Engineer: The target is a DUF2958 domain-containing protein, possibly just one domain of it.

Target sequence: MSNFKKSDAVQSLKNLKPFVPAFQLSILAGLIDGEEGQYFIDTVVELDYLIQQMPKTYEQDGKGDQAVAYLHYFMGGMDWYITEKDMEDEQFQAFGLANLGYGAELGYISIEELKANNIEIDLHFTPTMVGNLKK

Starting minibinder: MEFEDVRLINVEPDPQDPRSRLAEYLYRYRLPDGGFLYVLEVYLVRPDGRSRVVGRFGLRVPPR

Structure prediction before any mutation:
């Protein structure tokens, strides 16, 4: 679908630092130079653009199950779905749906803490309403 | 799971010991479902040439 340039992906990797764990950034940087590089170039740029356009904290307030999650982080059986990014560049107070294995709950989510714990961002997540994720 | 490729993708001085190097290798494995597992291994390489793995991280790519 897209045919972004490698230079676009290099810039996008920098823009993704607040959202993507360092180990994934390292792997992605290697992959954009590799044999299937165009796929990963497009993946990185598209994620960057999605994040630029996603709502900030409180912009989906009041929508409940109709709020849209734009990002998905996961580790083992745990999931974090992000509906709004922090208003600040540092992502301590994003918002979304957390499921730690005993039920899904809406609340503040620190993406900075997810990154510090090497919790992987889902590169293939499609924006989805919260109501569809609670099942 | 089948090994397919390995590349050295980065080498930098170790911030804690500038005479040592951190070398990053990216491995690719094909999974039975047709997807891939990429594994980043980080080696600490001492000045005498001895090395050890100090980090290992995976990234799974599902089949398209």

Analyst: All structures and binding outcomes here are computed predictions, not laboratory measurements.

Engineer: Does V61I/R64W improve complementarity with the target?

Analyst: Yes, predicted binding improves, and this variant becomes the baseline. In the binder's fourth strand, Ile61 meets target Phe40 as valine did. In the tail, Arg64 paired with target Glu36 and touched Tyr39. Trp64 gives up the salt bridge but lies against Glu36, Tyr39 and Phe40. Its broad ring plausibly suits that aromatic patch, though this variant cannot separate the two changes.

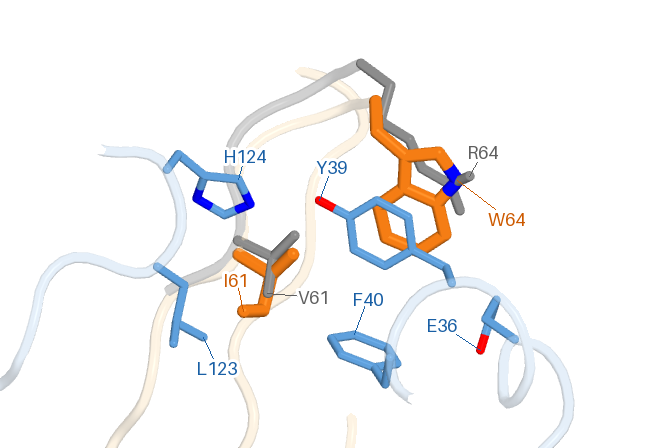
V61I/R64W near target Glu36, Tyr39 and Phe40, with old side chains gray, new ones orange and target residues blue. Dashes in these pictures mark polar contacts in a single prediction; only those that persist from model to model count as bonds in the text.

Engineer: Does E24M/P62A make the binder stick better?

Analyst: No, predicted binding is much worse. Binder Glu24, in the second strand, only grazed target Ser26, while Pro62 in the tail rested against target His124. The variant has no reliable placement on the target. Losing proline's rigidity may loosen the tail, but either change could be responsible.

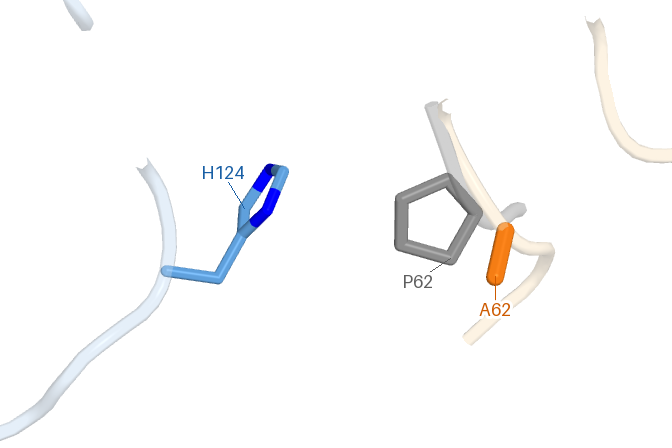
P62A beside target His124, with the variant overlaid on the earlier pose.

Engineer: What happens to binding if I introduce F36K/L59V?

Analyst: Predicted binding drops sharply, leaving no trustworthy bound arrangement. Binder Phe36, in the third strand, only brushed target Glu36. Leu59, in the fourth, reached target Gln24, Ile27 and Glu120. The shorter valine may fail to span that site, although the changes come together.

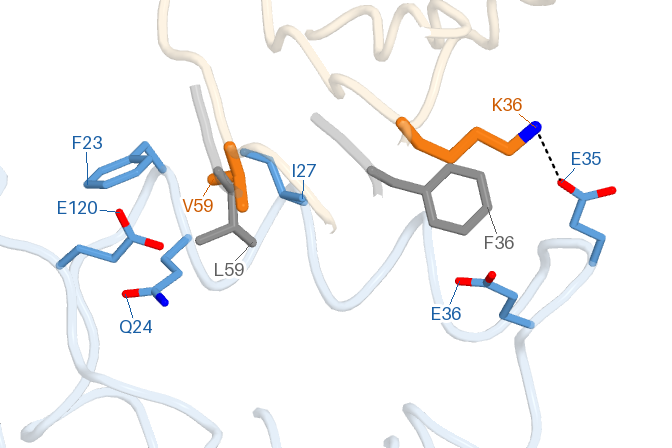
F36K/L59V with target Phe23, Gln24, Ile27, Glu35, Glu36 and Glu120.

Engineer: Is F57A/I61G worth synthesizing for tighter binding?

Analyst: No, it is predicted to bind far worse, and its position on the target is uncertain. Binder Phe57 lay against target Phe23, and Ile61 against target Phe40. Both changes strip hydrophobic bulk from the fourth strand, probably leaving those rings uncovered. Glycine also tends to destabilize strands.

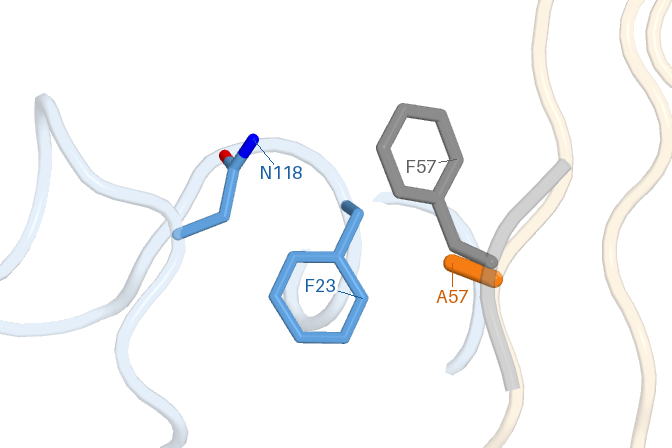
F57A near target Phe23 and Asn118.

Engineer: Is binding enhanced by L40M?

Analyst: No, it is greatly diminished in the prediction, with no dependable binding mode. Binder Leu40, in the third strand, sat against Ile27 on a target helix. Methionine is also hydrophobic, but unbranched and more flexible, so this lone change suggests that shape matters here.

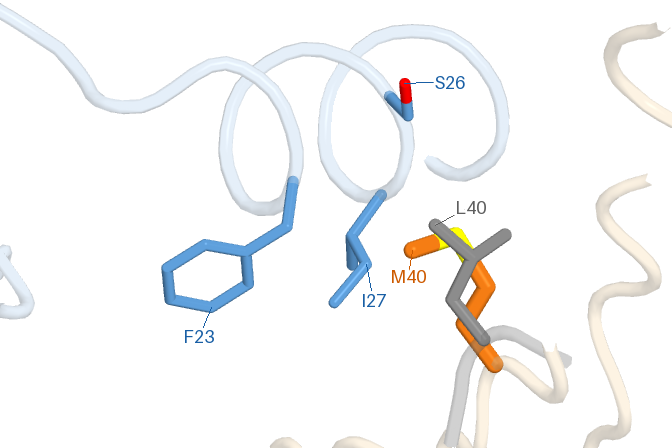
L40M with target Phe23, Ser26 and Ile27.

Engineer: Does F36K alone improve complementarity?

Analyst: Yes, predicted binding improves, and the baseline takes on Lys36. Where phenylalanine hardly reached target Glu36, lysine forms a salt bridge with it. Binder Tyr38 also gains a hydrogen bond to Glu36 and contact with target Phe40. A positive charge appears to suit this acidic loop, which points to L59V as the likely problem in the earlier pair.

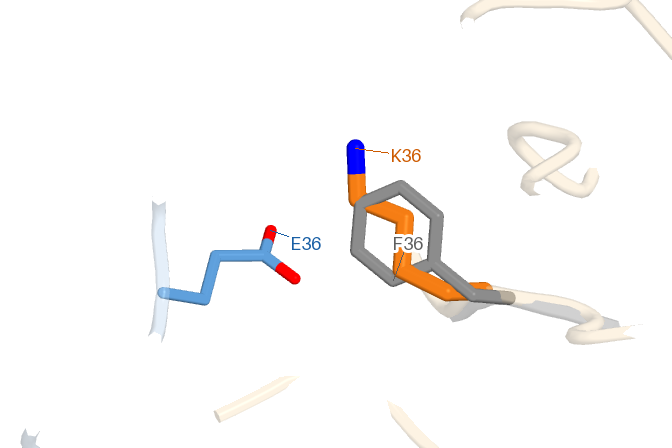
F36K beside target Glu36.

Engineer: Does R7L/L26S give a tighter hold on the target?

Analyst: No, predicted binding is far weaker, and no convincing complex emerges. Binder Arg7, in the first strand, hydrogen-bonded to the backbone of target Gly30, which a leucine side chain cannot do. Binder Leu26, in the second, covered target Ile27, Gly30 and Leu31, a greasy surface that small, polar serine should suit poorly. Either loss could matter.

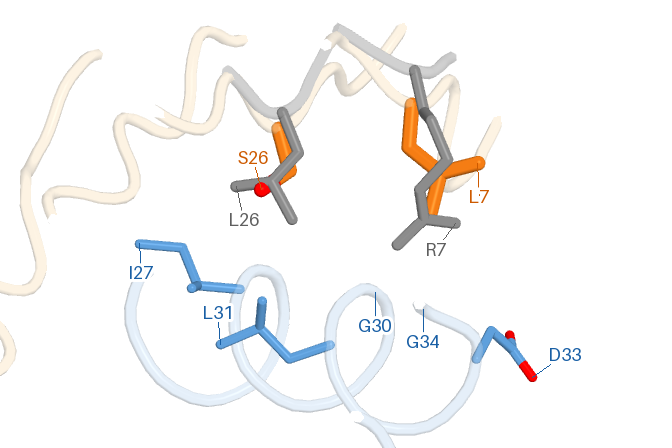
R7L/L26S overlaid on the earlier pose, with target Ile27, Gly30, Leu31, Asp33 and Gly34.

Engineer: And if I introduce R7Q/P62D?

Analyst: Predicted binding decreases steeply, with no reliable placement. Glutamine can donate hydrogen bonds, but may not reach the backbone of target Gly30 as binder Arg7 did. Aspartate replaces the proline ring that met target His124, and adds negative charge near an acidic surface. Their separate effects are unknown.

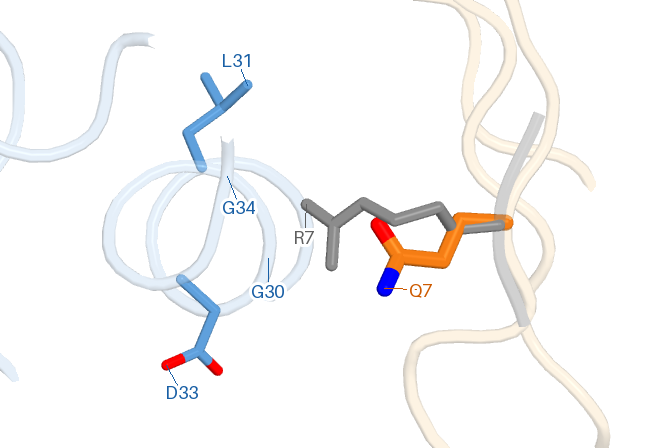
R7Q overlaid on the earlier pose, near target Gly30, Leu31, Asp33 and Gly34.

Engineer: Is V53L/G55D worth making?

Analyst: Yes, likely so: predicted binding improves, and both changes enter the baseline. Neither fourth-strand position touches the target consistently, before or after. Nearby, binder Phe57 gains contact with target Asn118. The strand may settle differently, but the contacts give no clear explanation or way to divide the credit.

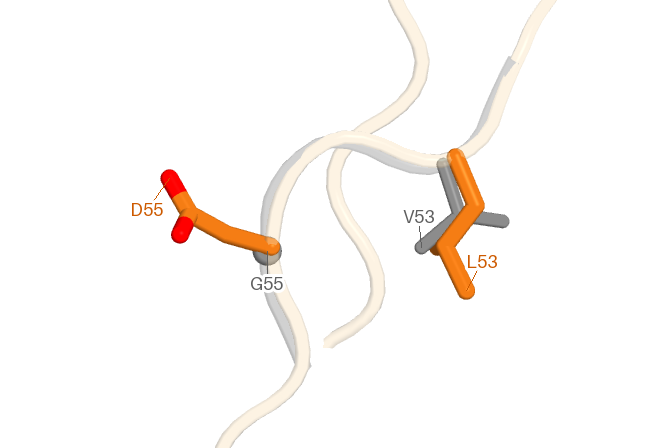
V53L/G55D, with no target residue close enough to draw.

Engineer: Does L26F/L59F enhance binding?

Analyst: No, predicted binding is greatly diminished, and the docking becomes uncertain. The binder's two leucines flanked target Ile27, with Leu26 also meeting Gly30 and Leu31, and Leu59 meeting Gln24 and Glu120. Rigid rings may crowd this helix. Together with the earlier smaller replacements, that hints at a close fit, though neither position changes alone.

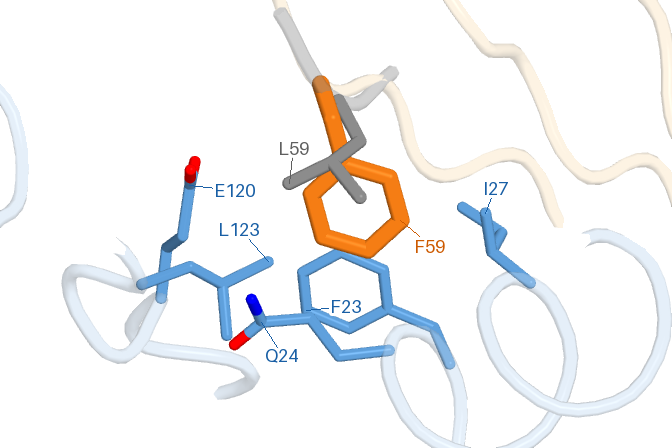
L59F overlaid on the earlier pose, with target Phe23, Gln24, Ile27, Glu120 and Leu123.

Engineer: Does E4L improve the fit to the target?

Analyst: Yes, modelled binding improves, and Leu4 joins the baseline. This first-strand position makes no lasting target contact as either residue. However, binder Arg28 gains contact with target Glu35 and a salt bridge to Glu36, while binder Asp5 comes close to the like-charged Glu35. Removing a negative charge may help the approach to this acidic loop, but the effect looks indirect.

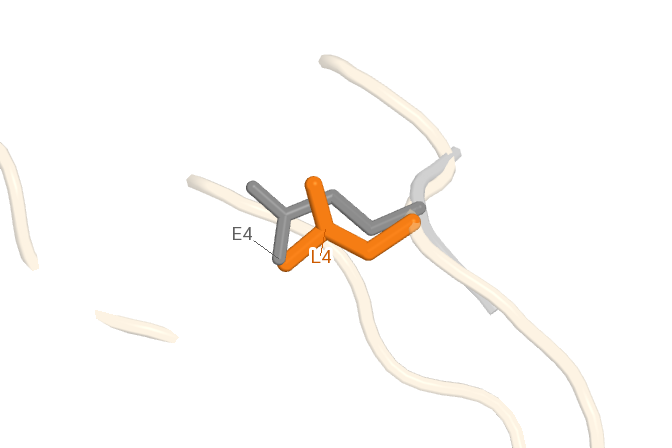
E4L, with no target residue near enough to show.

Engineer: Does reverting with W64R make the binder stick better?

Analyst: No, it makes predicted binding much worse. Binder Trp64 covered target Glu36, Tyr39 and Phe40, whereas arginine touches only Tyr39 and does not recover its original salt bridge. Binder Leu59 picks up target Leu123, but Arg28 loses some contact with target Glu35. This isolates tryptophan's value in the current baseline, probably through its broad coverage.

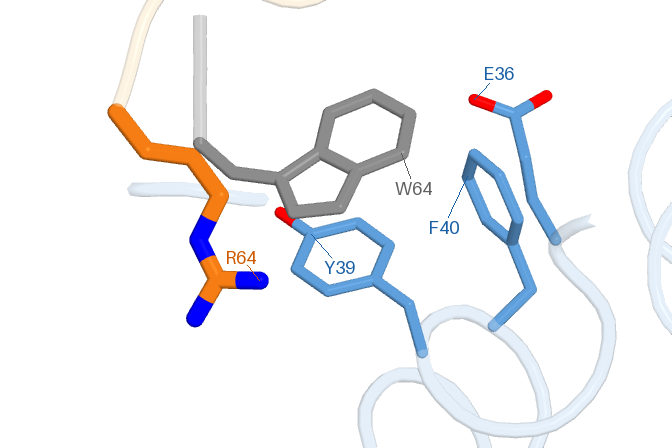
W64R with target Glu36, Tyr39 and Phe40.

Engineer: What happens with L40F/P62F?

Analyst: Predicted binding falls sharply, and the binder adopts a different pose. Binder Leu40 met target Phe23 and Ile27, and Pro62 met His124. Now binder Phe40 touches target Met78, while Phe62 rests against target Tyr108 and forms a backbone-to-backbone hydrogen bond with it. The rings may not fit the original site, and the new contacts do not appear to compensate.

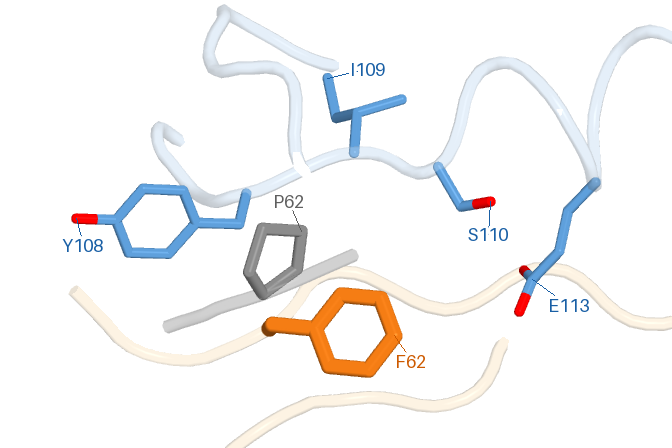
P62F near target Tyr108, Ile109, Ser110 and Glu113, with the old binder overlaid on the new pose.

Engineer: Is E24K worth synthesizing?

Analyst: Probably not, since predicted binding looks about the same, so the baseline keeps Glu24. Binder Lys24 hydrogen-bonds to target Ser26, which glutamate only skimmed. An exposed hydrogen bond often gains little because it replaces one with water. This tolerance hints that P62A drove the loss in E24M/P62A, although methionine might behave differently.

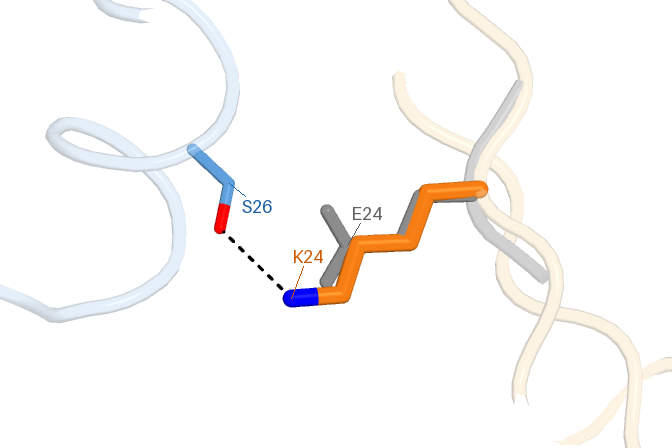
E24K beside target Ser26.

Engineer: Is binding enhanced by K36F/F57E?

Analyst: No, it is predicted to be far weaker, with no credible bound arrangement. Binder Phe36 cannot keep lysine's salt bridge to target Glu36, and Glu57 puts a charge where an aromatic ring met target Phe23. Earlier baselines docked with Phe36, so F57E is the stronger suspect, though both may contribute.

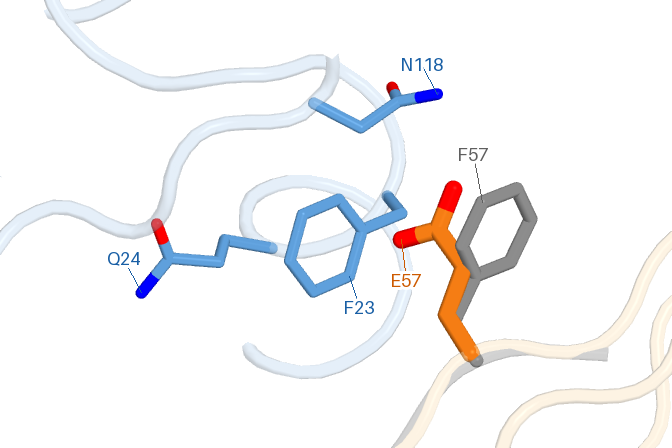
F57E overlaid on the earlier pose, with target Phe23, Gln24 and Asn118.

Engineer: Does D5H improve complementarity?

Analyst: No, predicted binding worsens greatly. Binder Asp5, in the first strand, sat near target Glu35, and histidine makes no consistent target contact. Binder Arg28 gains contact with target Glu36, while Tyr38 loses some. Removing an apparent charge clash would ordinarily help, and these small shifts do not explain the size of the loss.

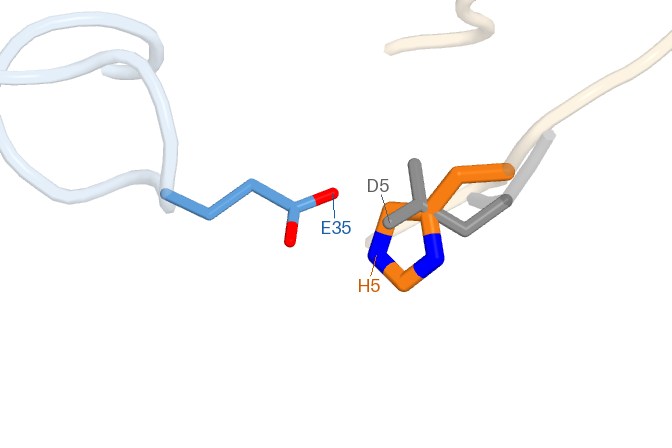
D5H near target Glu35.

Engineer: Which design comes out best overall?

Analyst: The baseline carrying E4L/F36K/V53L/G55D/V61I/R64W. It is predicted to bind far better than the starting design, with a confidently modelled interface.

Final sequence: MEFLDVRLINVEPDPQDPRSRLAEYLYRYRLPDGGKLYVLEVYLVRPDGRSRLVDRFGLRIPPW

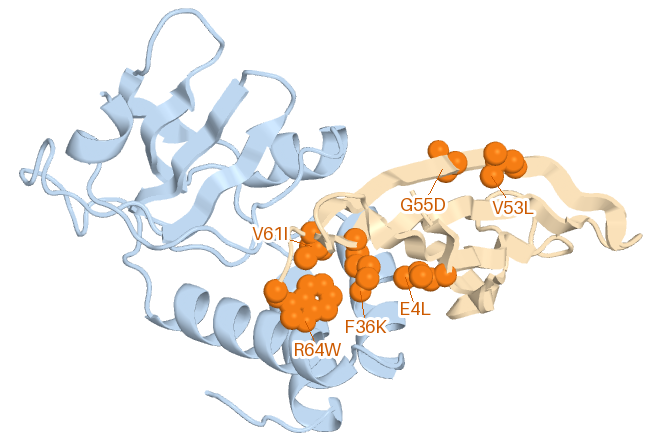
The whole final complex, with the target pale blue, the binder pale orange and side chains that differ from the start as orange spheres.

Engineer: What does this target want from a binder?

Analyst: The predictions favor a closely fitted hydrophobic sheet over target Phe23, Ile27, Leu31 and Phe40. On the binder, that means leucines at 26, 40 and 59, aromatic rings at 38 and 57, and a branched hydrophobic residue at 61. In the tail, they favor Pro62 against target His124 and Trp64 across target Tyr39 and Phe40.

For polar contacts, they favor binder Arg28 and Lys36 facing the target's acidic Glu35 and Glu36, Tyr38 hydrogen-bonding to Glu36, and Arg7 reaching the backbone of target Gly30. Binder Leu4, Asp5 and the Leu53/Asp55 pair are also worth keeping, for less clear reasons.

They argue against resizing the central leucines, putting small or charged residues against the target's aromatic rings, or replacing Arg7 or Pro62, though much of that evidence comes from paired changes. Single changes give the firmest warnings: avoid methionine at binder position 40, arginine at 64 and histidine at 5.